The target is a MerR family transcriptional regulator from Pseudomonadota.

Target sequence: MIEGNPQPLAIASKVLAPDTLSALRRHPYHLVGWRIADRWAFDQPERLRALEAEGEILVLIRLLEQQQIEHEALLDSVEEQRAGMSPTEVLFQRGIELRL

Starting nanobody, numbered sequentially: QVQLQESGGGLVQPGGSLRLSCAASGLTSRTRFMGWFRQAPGKEREFVAMIRLGGDFIDYADSVKGRFTISRDNGKNTVYLQMDSLKPEDTAVYYCAAFSVTRTSSGGPEIYASWGQGTQVTVSS

Here is the predicted structure of the unmutated complex.
Amino acid sequence: MIEGNPQPLAIASKVLAPDTLSALRRHPYHLVGWRIADRWAFDQPERLRALEAEGEILVLIRLLEQQQIEHEALLDSVEEQRAGMSPTEVLFQRGIELRL
Amino acid sequence: QVQLQESGGGLVQPGGSLRLSCAASGLTSRTRFMGWFRQAPGKEREFVAMIRLGGDFIDYADSVKGRFTISRDNGKNTVYLQMDSLKPEDTAVYYCAAFSVTRTSSGGPEIYASWGQGTQVTVSS
Repeated sequence: MIEGNPQPLAIASKVLAPDTLSALRRHPYHLVGWRIADRWAFDQPERLRALEAEGEILVLIRLLEQQQIEHEALLDSVEEQRAGMSPTEVLFQRGIELRL
Repeated sequence: QVQLQESGGGLVQPGGSLRLSCAASGLTSRTRFMGWFRQAPGKEREFVAMIRLGGDFIDYADSVKGRFTISRDNGKNTVYLQMDSLKPEDTAVYYCAAFSVTRTSSGGPEIYASWGQGTQVTVSS
């Protein structure tokens, strides 16, 4: 779990190359996806670098798909969230894989 | 299985224009993106442009921004690359790609690519 309230991509910027970061920043639909990138950079920096090595565009594509999966699950879970479950707890209980 | 056929390549003078087409068959709801890559002799294949098949995402390599435009034909599974203000450094084989999402036993999505055969673009005086 990421501690504190970092700015989007603050952790990912320590792992990903500048060109990859520029690609991520060009797409405003990725604000939630930027936080997912930070989660991966914190939890799995080696796996994130390996994906980047295959192609920076693959990082972007994988992030877009992860963002959609997590967003849809959270939209379906309004009752759990009103009951006090965090978004991470909801995703975990629904079996959503958060790792790369 | 996704099959991709590029067309529209050729020889053009610097400053000229070409329009590439990529006809796709076998697309499913799992195919999320289509795009263009290019490979010049002695170089690695590089990204050129990409479009999400939902229509709300387009990206370009910095080297082609403002000169190339990717678009998609509604109702047909065809993606286009309009190339304007062509330069000799744009000379390459241009490949169409489609990116599909699969689910693994580990539960997360994985991306795989299908590639066309390529079309030669040559920019020379």

No binding was measured; every structure and effect described here comes from a computational model.

## Design 1

Would F57D, in the binder's CDR2, bind better or worse than the parent sequence, meaning the best design so far?

Prediction: Worse. A small, charged side chain replaces an aromatic one. Neither nanobody is placed reliably on the target, so contacts cannot explain the difference.

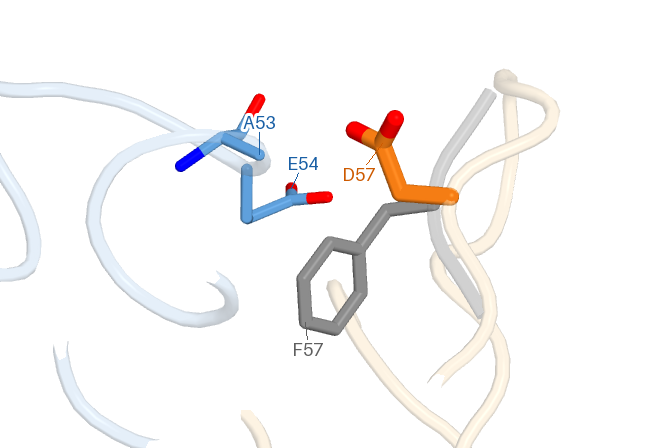
F57D (old side chain gray, new orange) with target Ala53 and Glu54 (blue), the old binder overlaid on the new pose. Dashes in these pictures mark polar contacts in a single prediction; the text goes by what most predictions agree on, which may be fewer bonds.

## Design 2

Is F33W/F99Q/V101I/G107L positive, negative or null for affinity?

Prediction: Negative, most likely. CDR1 gains a larger ring, while CDR3 loses a ring and a flexible glycine. The binding position remains uncertain.

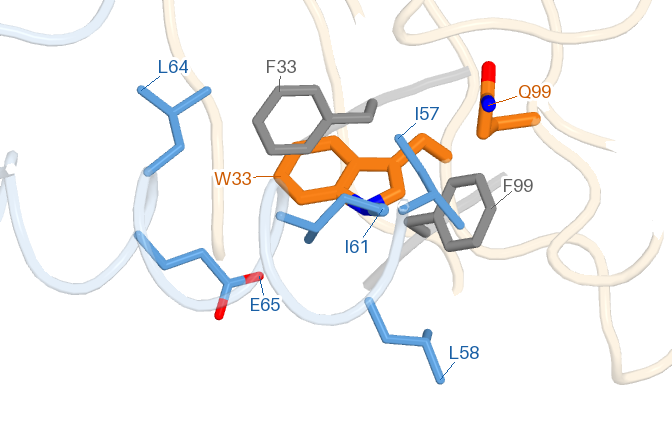
F33W/F99Q with target Ile57, Leu58, Ile61, Leu64 and Glu65.

## Design 3

Is binding increased, decreased or unchanged by R32S/D56S/F57L/I111E?

Prediction: Decreased. Across the three loops, two charges disappear, a ring becomes leucine and a hydrophobic residue turns acidic. No dependable interface emerges.

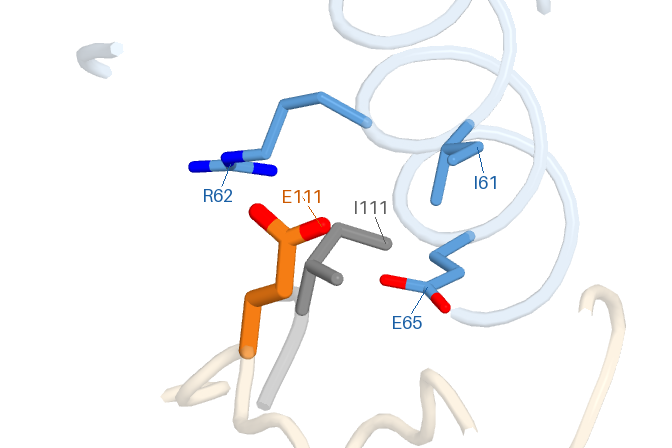
I111E with target Ile61, Arg62 and Glu65, the old binder overlaid on the new pose.

## Design 4

Does F33R/D56N/I111V weaken the binder's hold?

Prediction: Yes, the hold is reduced. CDR1 and CDR2 become more positive and a CDR3 side chain shortens, but the placement is too doubtful to suggest a cause.

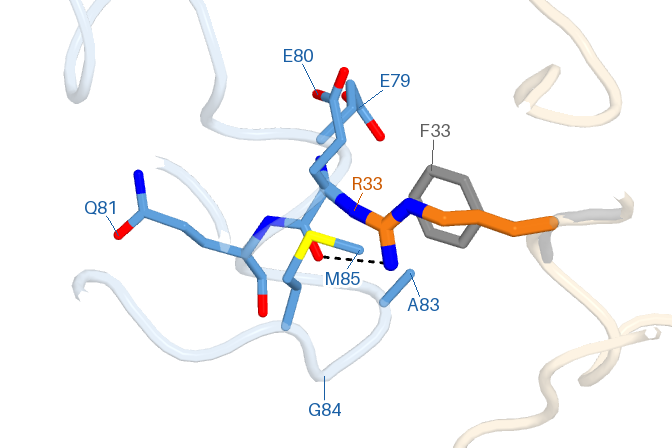
F33R with target Glu79, Glu80, Gln81 and Met85, the old binder overlaid on the new pose.

## Design 5

Would P109E bind better or worse than the parent sequence?

Prediction: Worse. Glutamate frees the CDR3 backbone from proline's constraint and adds a charge, without settling the nanobody on a site.

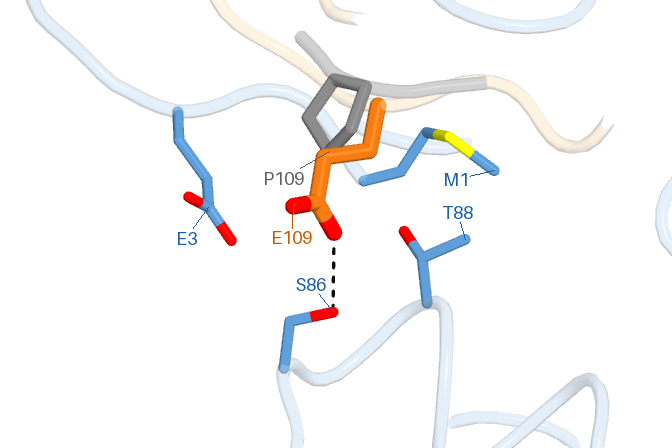
P109E with target Met1, Glu3, Ser86 and Thr88, the old binder overlaid on the new pose.

## Design 6

How does R52H/I58V/P109F rate for affinity: positive, negative or null?

Prediction: Negative, most likely. Two CDR2 side chains shrink and CDR3 gains an aromatic ring. There are no trustworthy contacts to compare.

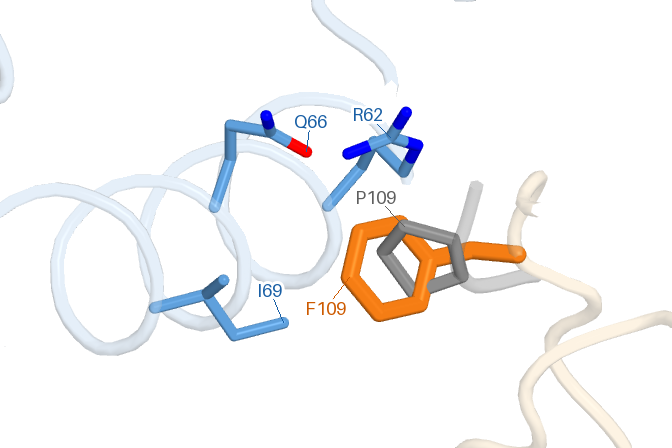
P109F with target Arg62, Gln66 and Ile69.

## Design 7

Does R32M/F57W/D59G/F99L leave binding increased, decreased or unchanged?

Prediction: Decreased. The loops shed two charges and two hydrophobic residues change size, yet how the nanobody docks stays unresolved.

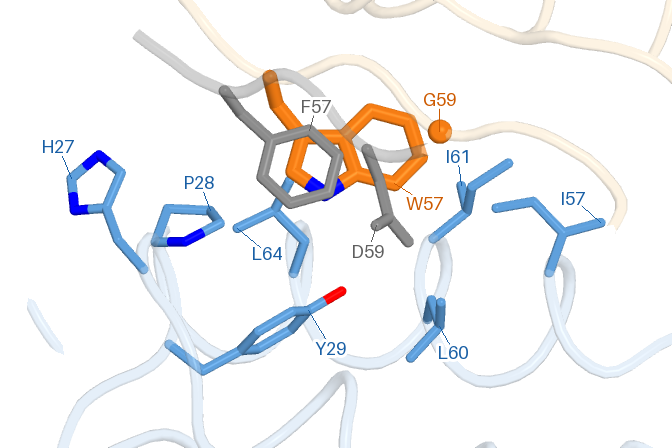
F57W/D59G with target His27, Pro28, Tyr29, Ile57, Leu60, Ile61 and Leu64.

## Design 8

Does R32H/R52Y/F57Y/S106R loosen the grip on the target?

Prediction: Yes, it loosens. Tyrosine and histidine can both pack and hydrogen-bond, but adding them here yields no convincing complex.

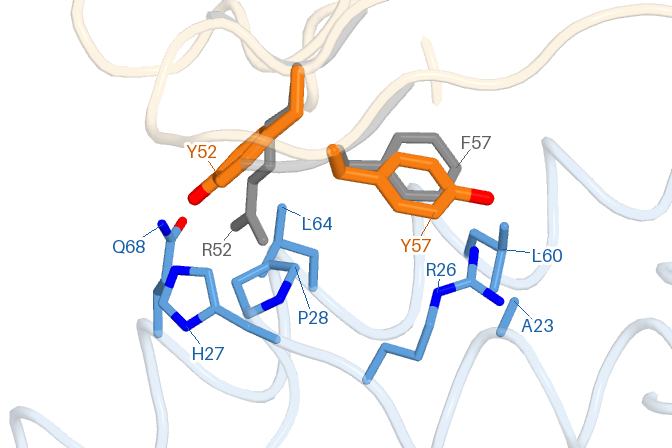
F57Y/R52Y with target Arg26, His27, Pro28, Leu60, Leu64 and Gln68, the old binder overlaid on the new pose.

## Design 9

Would F99D bind better or worse than the parent sequence?

Prediction: Worse. Aspartate in CDR3 is costlier to bury than phenylalanine, though without a reliable pose that reason is only a guess.

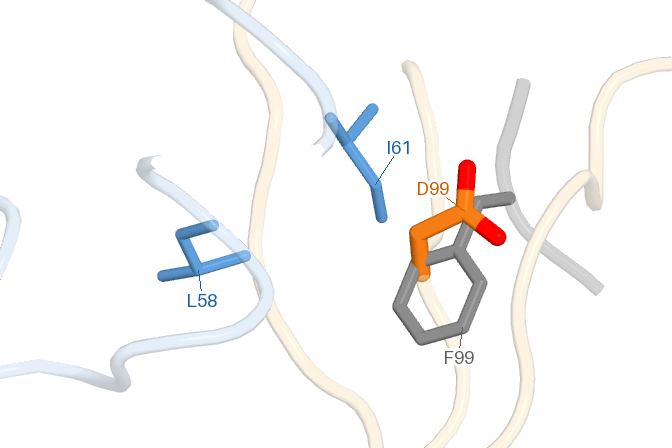
F99D with target Leu58 and Ile61.

## Design 10

Is G107Y positive, negative or null for affinity?

Prediction: Negative, most likely. Tyrosine adds bulk and limits how CDR3 can bend, and the model again finds no clear placement. The starting nanobody remains the parent sequence.

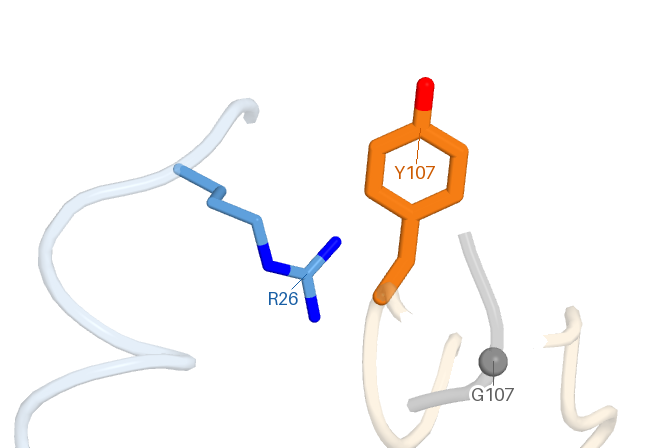
G107Y with target Arg26, the old binder overlaid on the new pose.

## Design 11

Is binding increased, decreased or unchanged by V101L?

Prediction: Greatly increased. The nanobody now takes a defined position, with Leu101 of CDR3 resting against Glu65 on a target helix. Leucine's longer reach may help it meet the glutamate's hydrocarbon stem, although one contact hardly explains so large a gain. V101L is carried forward.

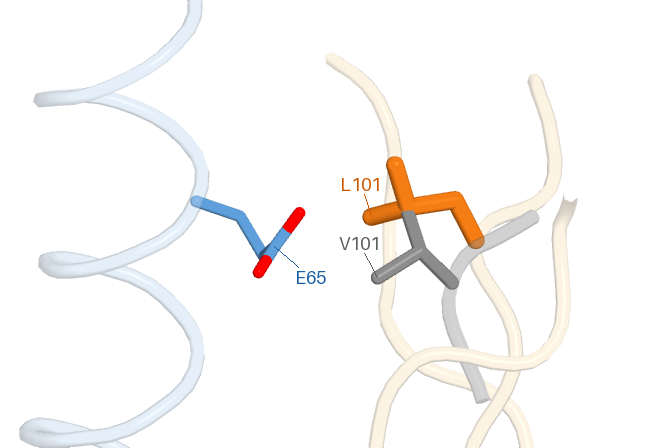
V101L with target Glu65.

## Design 12

Does M50I/F57L/S106R reduce the binder's hold?

Prediction: Yes, sharply. In CDR2, Phe57 lies against target Pro28, Tyr29, Ile57 and Leu64, whereas Leu57 reaches only Pro28 and Leu64. Binder residue 50 switches from target Ile57 to Ile61, and residue 106 loses a glancing contact with target Arg99. Reduced coverage of the hydrophobic patch is a plausible cause, but the mutations are not separated. The parent sequence stays.

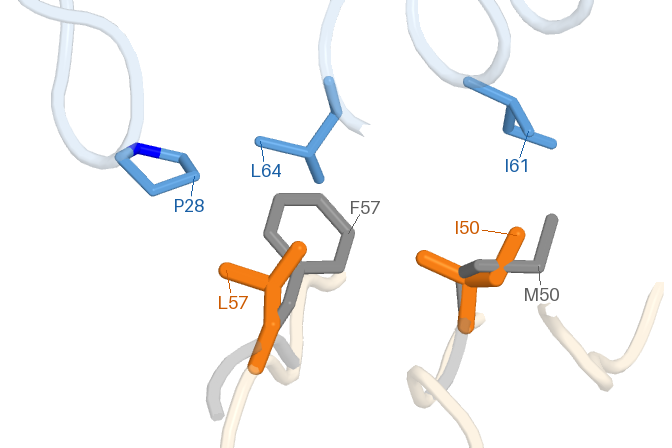
F57L/M50I with target Pro28, Ile61 and Leu64, the old binder overlaid on the new pose.

## Design 13

Would S29F/F33Y/R52Q/G107D bind better or worse than the parent sequence?

Prediction: Better. Tyr33 in CDR1 keeps phenylalanine's packing on target Ile61, Leu64 and Glu65 and adds a hydrogen bond to Glu65, suiting a spot where hydrophobic and acidic residues meet. Binder Pro109 also gains contact with Glu65 and Ile69.

These gains may outweigh the loss of Arg52's salt bridge to target Glu65 and hydrogen bond to Gln68; Gln52 only grazes the helix. Binder residue 29 has no consistent contact before or after, and Asp107 merely brushes target Gly95 and Glu97. All four mutations are kept, with none individually credited.

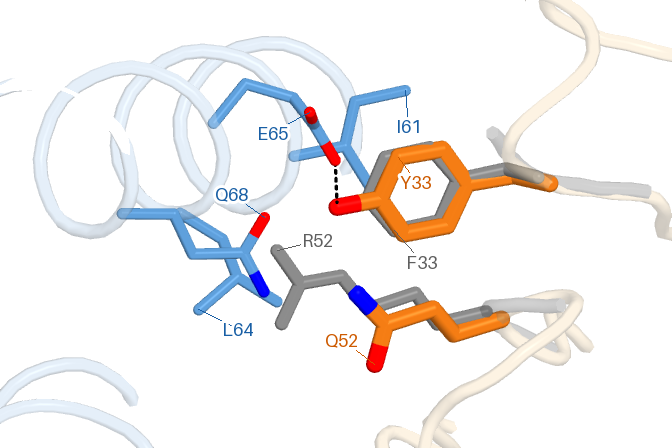
F33Y/R52Q with target Ile61, Leu64, Glu65 and Gln68.

## Design 14

How does R32Y/F57Q/L101R rate for affinity: positive, negative or null?

Prediction: Strongly negative, most likely, and the defined pose is lost. In the parent sequence, Arg32 forms a salt bridge with target Glu65 and a hydrogen bond with Gln68. Binder Phe57 covers target Pro28, Ile57, Leu60 and Leu64, and Leu101 touches Glu65. Tyrosine cannot replace the charge, and glutamine is a poor match for a hydrophobic patch, so either could contribute. The mutations are dropped.

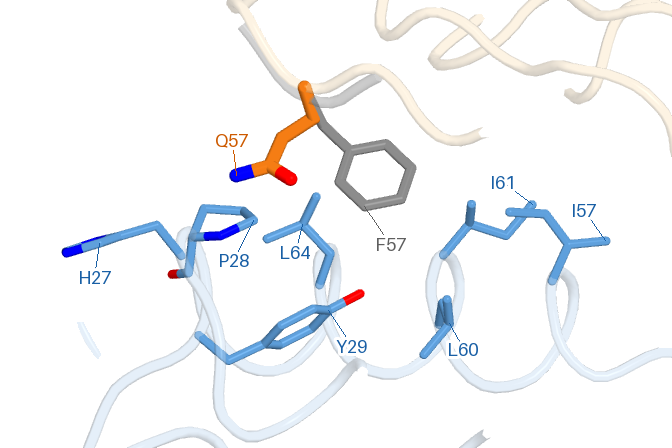
F57Q with target His27, Pro28, Tyr29, Ile57, Leu60, Ile61 and Leu64, the variant overlaid on the earlier pose.

## Design 15

Does L101V/D107G/P109I leave binding increased, decreased or unchanged?

Prediction: Increased. Ile109 packs against target Arg62, Glu65, Gln66 and Ile69 as proline did, though without the backbone hydrogen bond to Arg62. Restored Gly107 makes a backbone-to-backbone hydrogen bond with target Glu97, perhaps helped by flexibility and the removal of a like charge. Val101 still touches Glu65, so leucine is not essential in this setting.

Elsewhere, binder Asp56 meets target His27, Asp59 trades contact with target Ile57 for a salt bridge to Arg26, and Arg103 reaches Ile69. Binder Arg32 loses its packing on Glu65 but keeps the salt bridge. The gain may be spread across this rearrangement, and the design becomes the parent sequence.

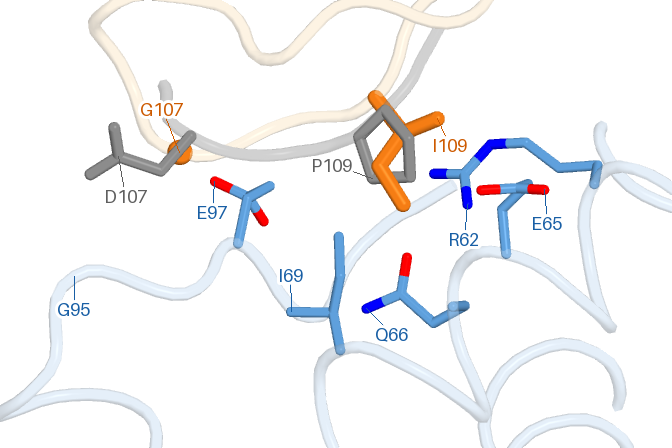
P109I/D107G with target Arg62, Glu65, Gln66, Ile69, Gly95 and Glu97.

## Design 16

Does R32Y/Y33L/F99L/R103M weaken the hold on the target?

Prediction: Yes, greatly, and the placement becomes unreliable. The mutations remove both side chains that make polar bonds to target Glu65, binder Arg32 and Tyr33. They also replace Phe99, which sits on target Leu58 and Ile61, and Arg103, which touches Ile69. Losing polar anchors and aromatic surface together probably explains the drop. The parent sequence is retained.

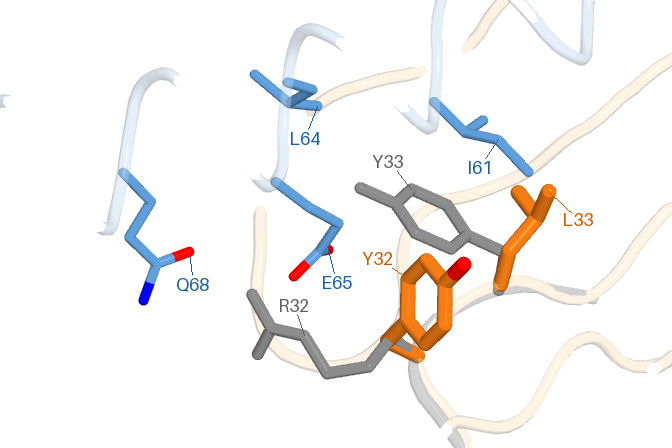
Y33L/R32Y with target Ile61, Leu64, Glu65 and Gln68, the variant overlaid on the earlier pose.

## Design 17

Would L53V/I109R/I111L bind better or worse than the parent sequence?

Prediction: Worse. Arg109 gains a backbone hydrogen bond to target Arg62 but packs only on Ile69, one of isoleucine's four partners. Leu111 keeps target Ile61 and swaps Arg62 for Glu65, while binder residue 53 has no lasting contact either way.

Binder Phe57 picks up target Ile61 and Asp59 regains target Ile57, but the Arg26 salt bridge, Asp56's packing on His27 and Val101's on Glu65 disappear. Thinner packing along the helix may contribute. The mutations are not kept.

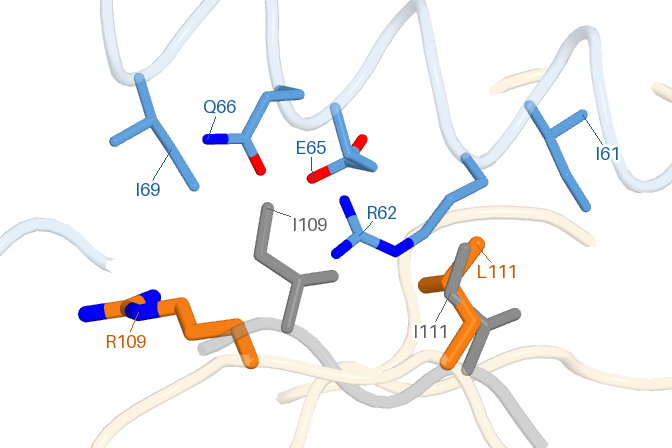
I109R/I111L with target Ile61, Arg62, Glu65, Gln66 and Ile69.

## Design 18

Is M50V/D56L/R103Q/I109Q positive, negative or null for affinity?

Prediction: Strongly negative, most likely. Val50 still touches target Ile57, but Leu56 loses aspartate's hydrogen bond and contact with His27, and Gln103 no longer reaches Ile69. Gln109 gains a backbone hydrogen bond to Arg62 while losing Glu65 and Gln66. Binder Phe57 also slips off target Tyr29, Ile57 and Leu60. The combined losses probably matter, and the parent sequence stands.

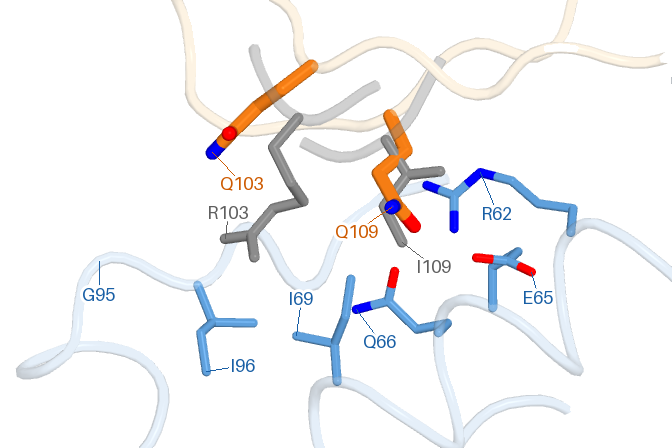
I109Q/R103Q with target Arg62, Glu65, Gln66, Ile69, Gly95 and Ile96.

## The final sequence

Design 15 is the best overall, with a confidently modelled interface and far better predicted binding than the start. Its net mutations are S29F/F33Y/R52Q/P109I.

Final sequence: QVQLQESGGGLVQPGGSLRLSCAASGLTFRTRYMGWFRQAPGKEREFVAMIQLGGDFIDYADSVKGRFTISRDNGKNTVYLQMDSLKPEDTAVYYCAAFSVTRTSSGGIEIYASWGQGTQVTVSS

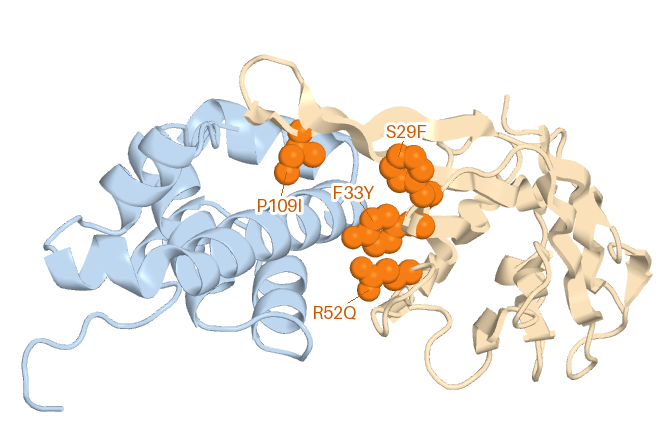
The final complex, with the target pale blue, the binder pale orange and side chains that differ from the start as orange spheres.

## What does this target want from a binder?

The predictions favor hydrophobic coverage of the target's helical face from Ile57 to Ile69. Aromatic side chains suit binder positions 33, 57 and 99, with Phe57 also bridging to target Pro28 and Tyr29. Met50 and framework Phe37 and Phe47 gather around target Ile57, while compact hydrophobic residues at binder positions 101, 109 and 111 line the helix.

They also favor polar partners beside that packing: binder Arg32 for target Glu65 and Gln68, Tyr33 for Glu65, Asp56 for His27, Asp59 for Arg26, and the Gly107 backbone for Glu97.

The models argue against shrinking the aromatic residues, removing Arg32's charge, or putting charged or polar side chains at binder positions 57, 99 and 109. Much of that evidence comes from combined mutations or uncertain poses, so it supports the overall pattern more firmly than any single substitution.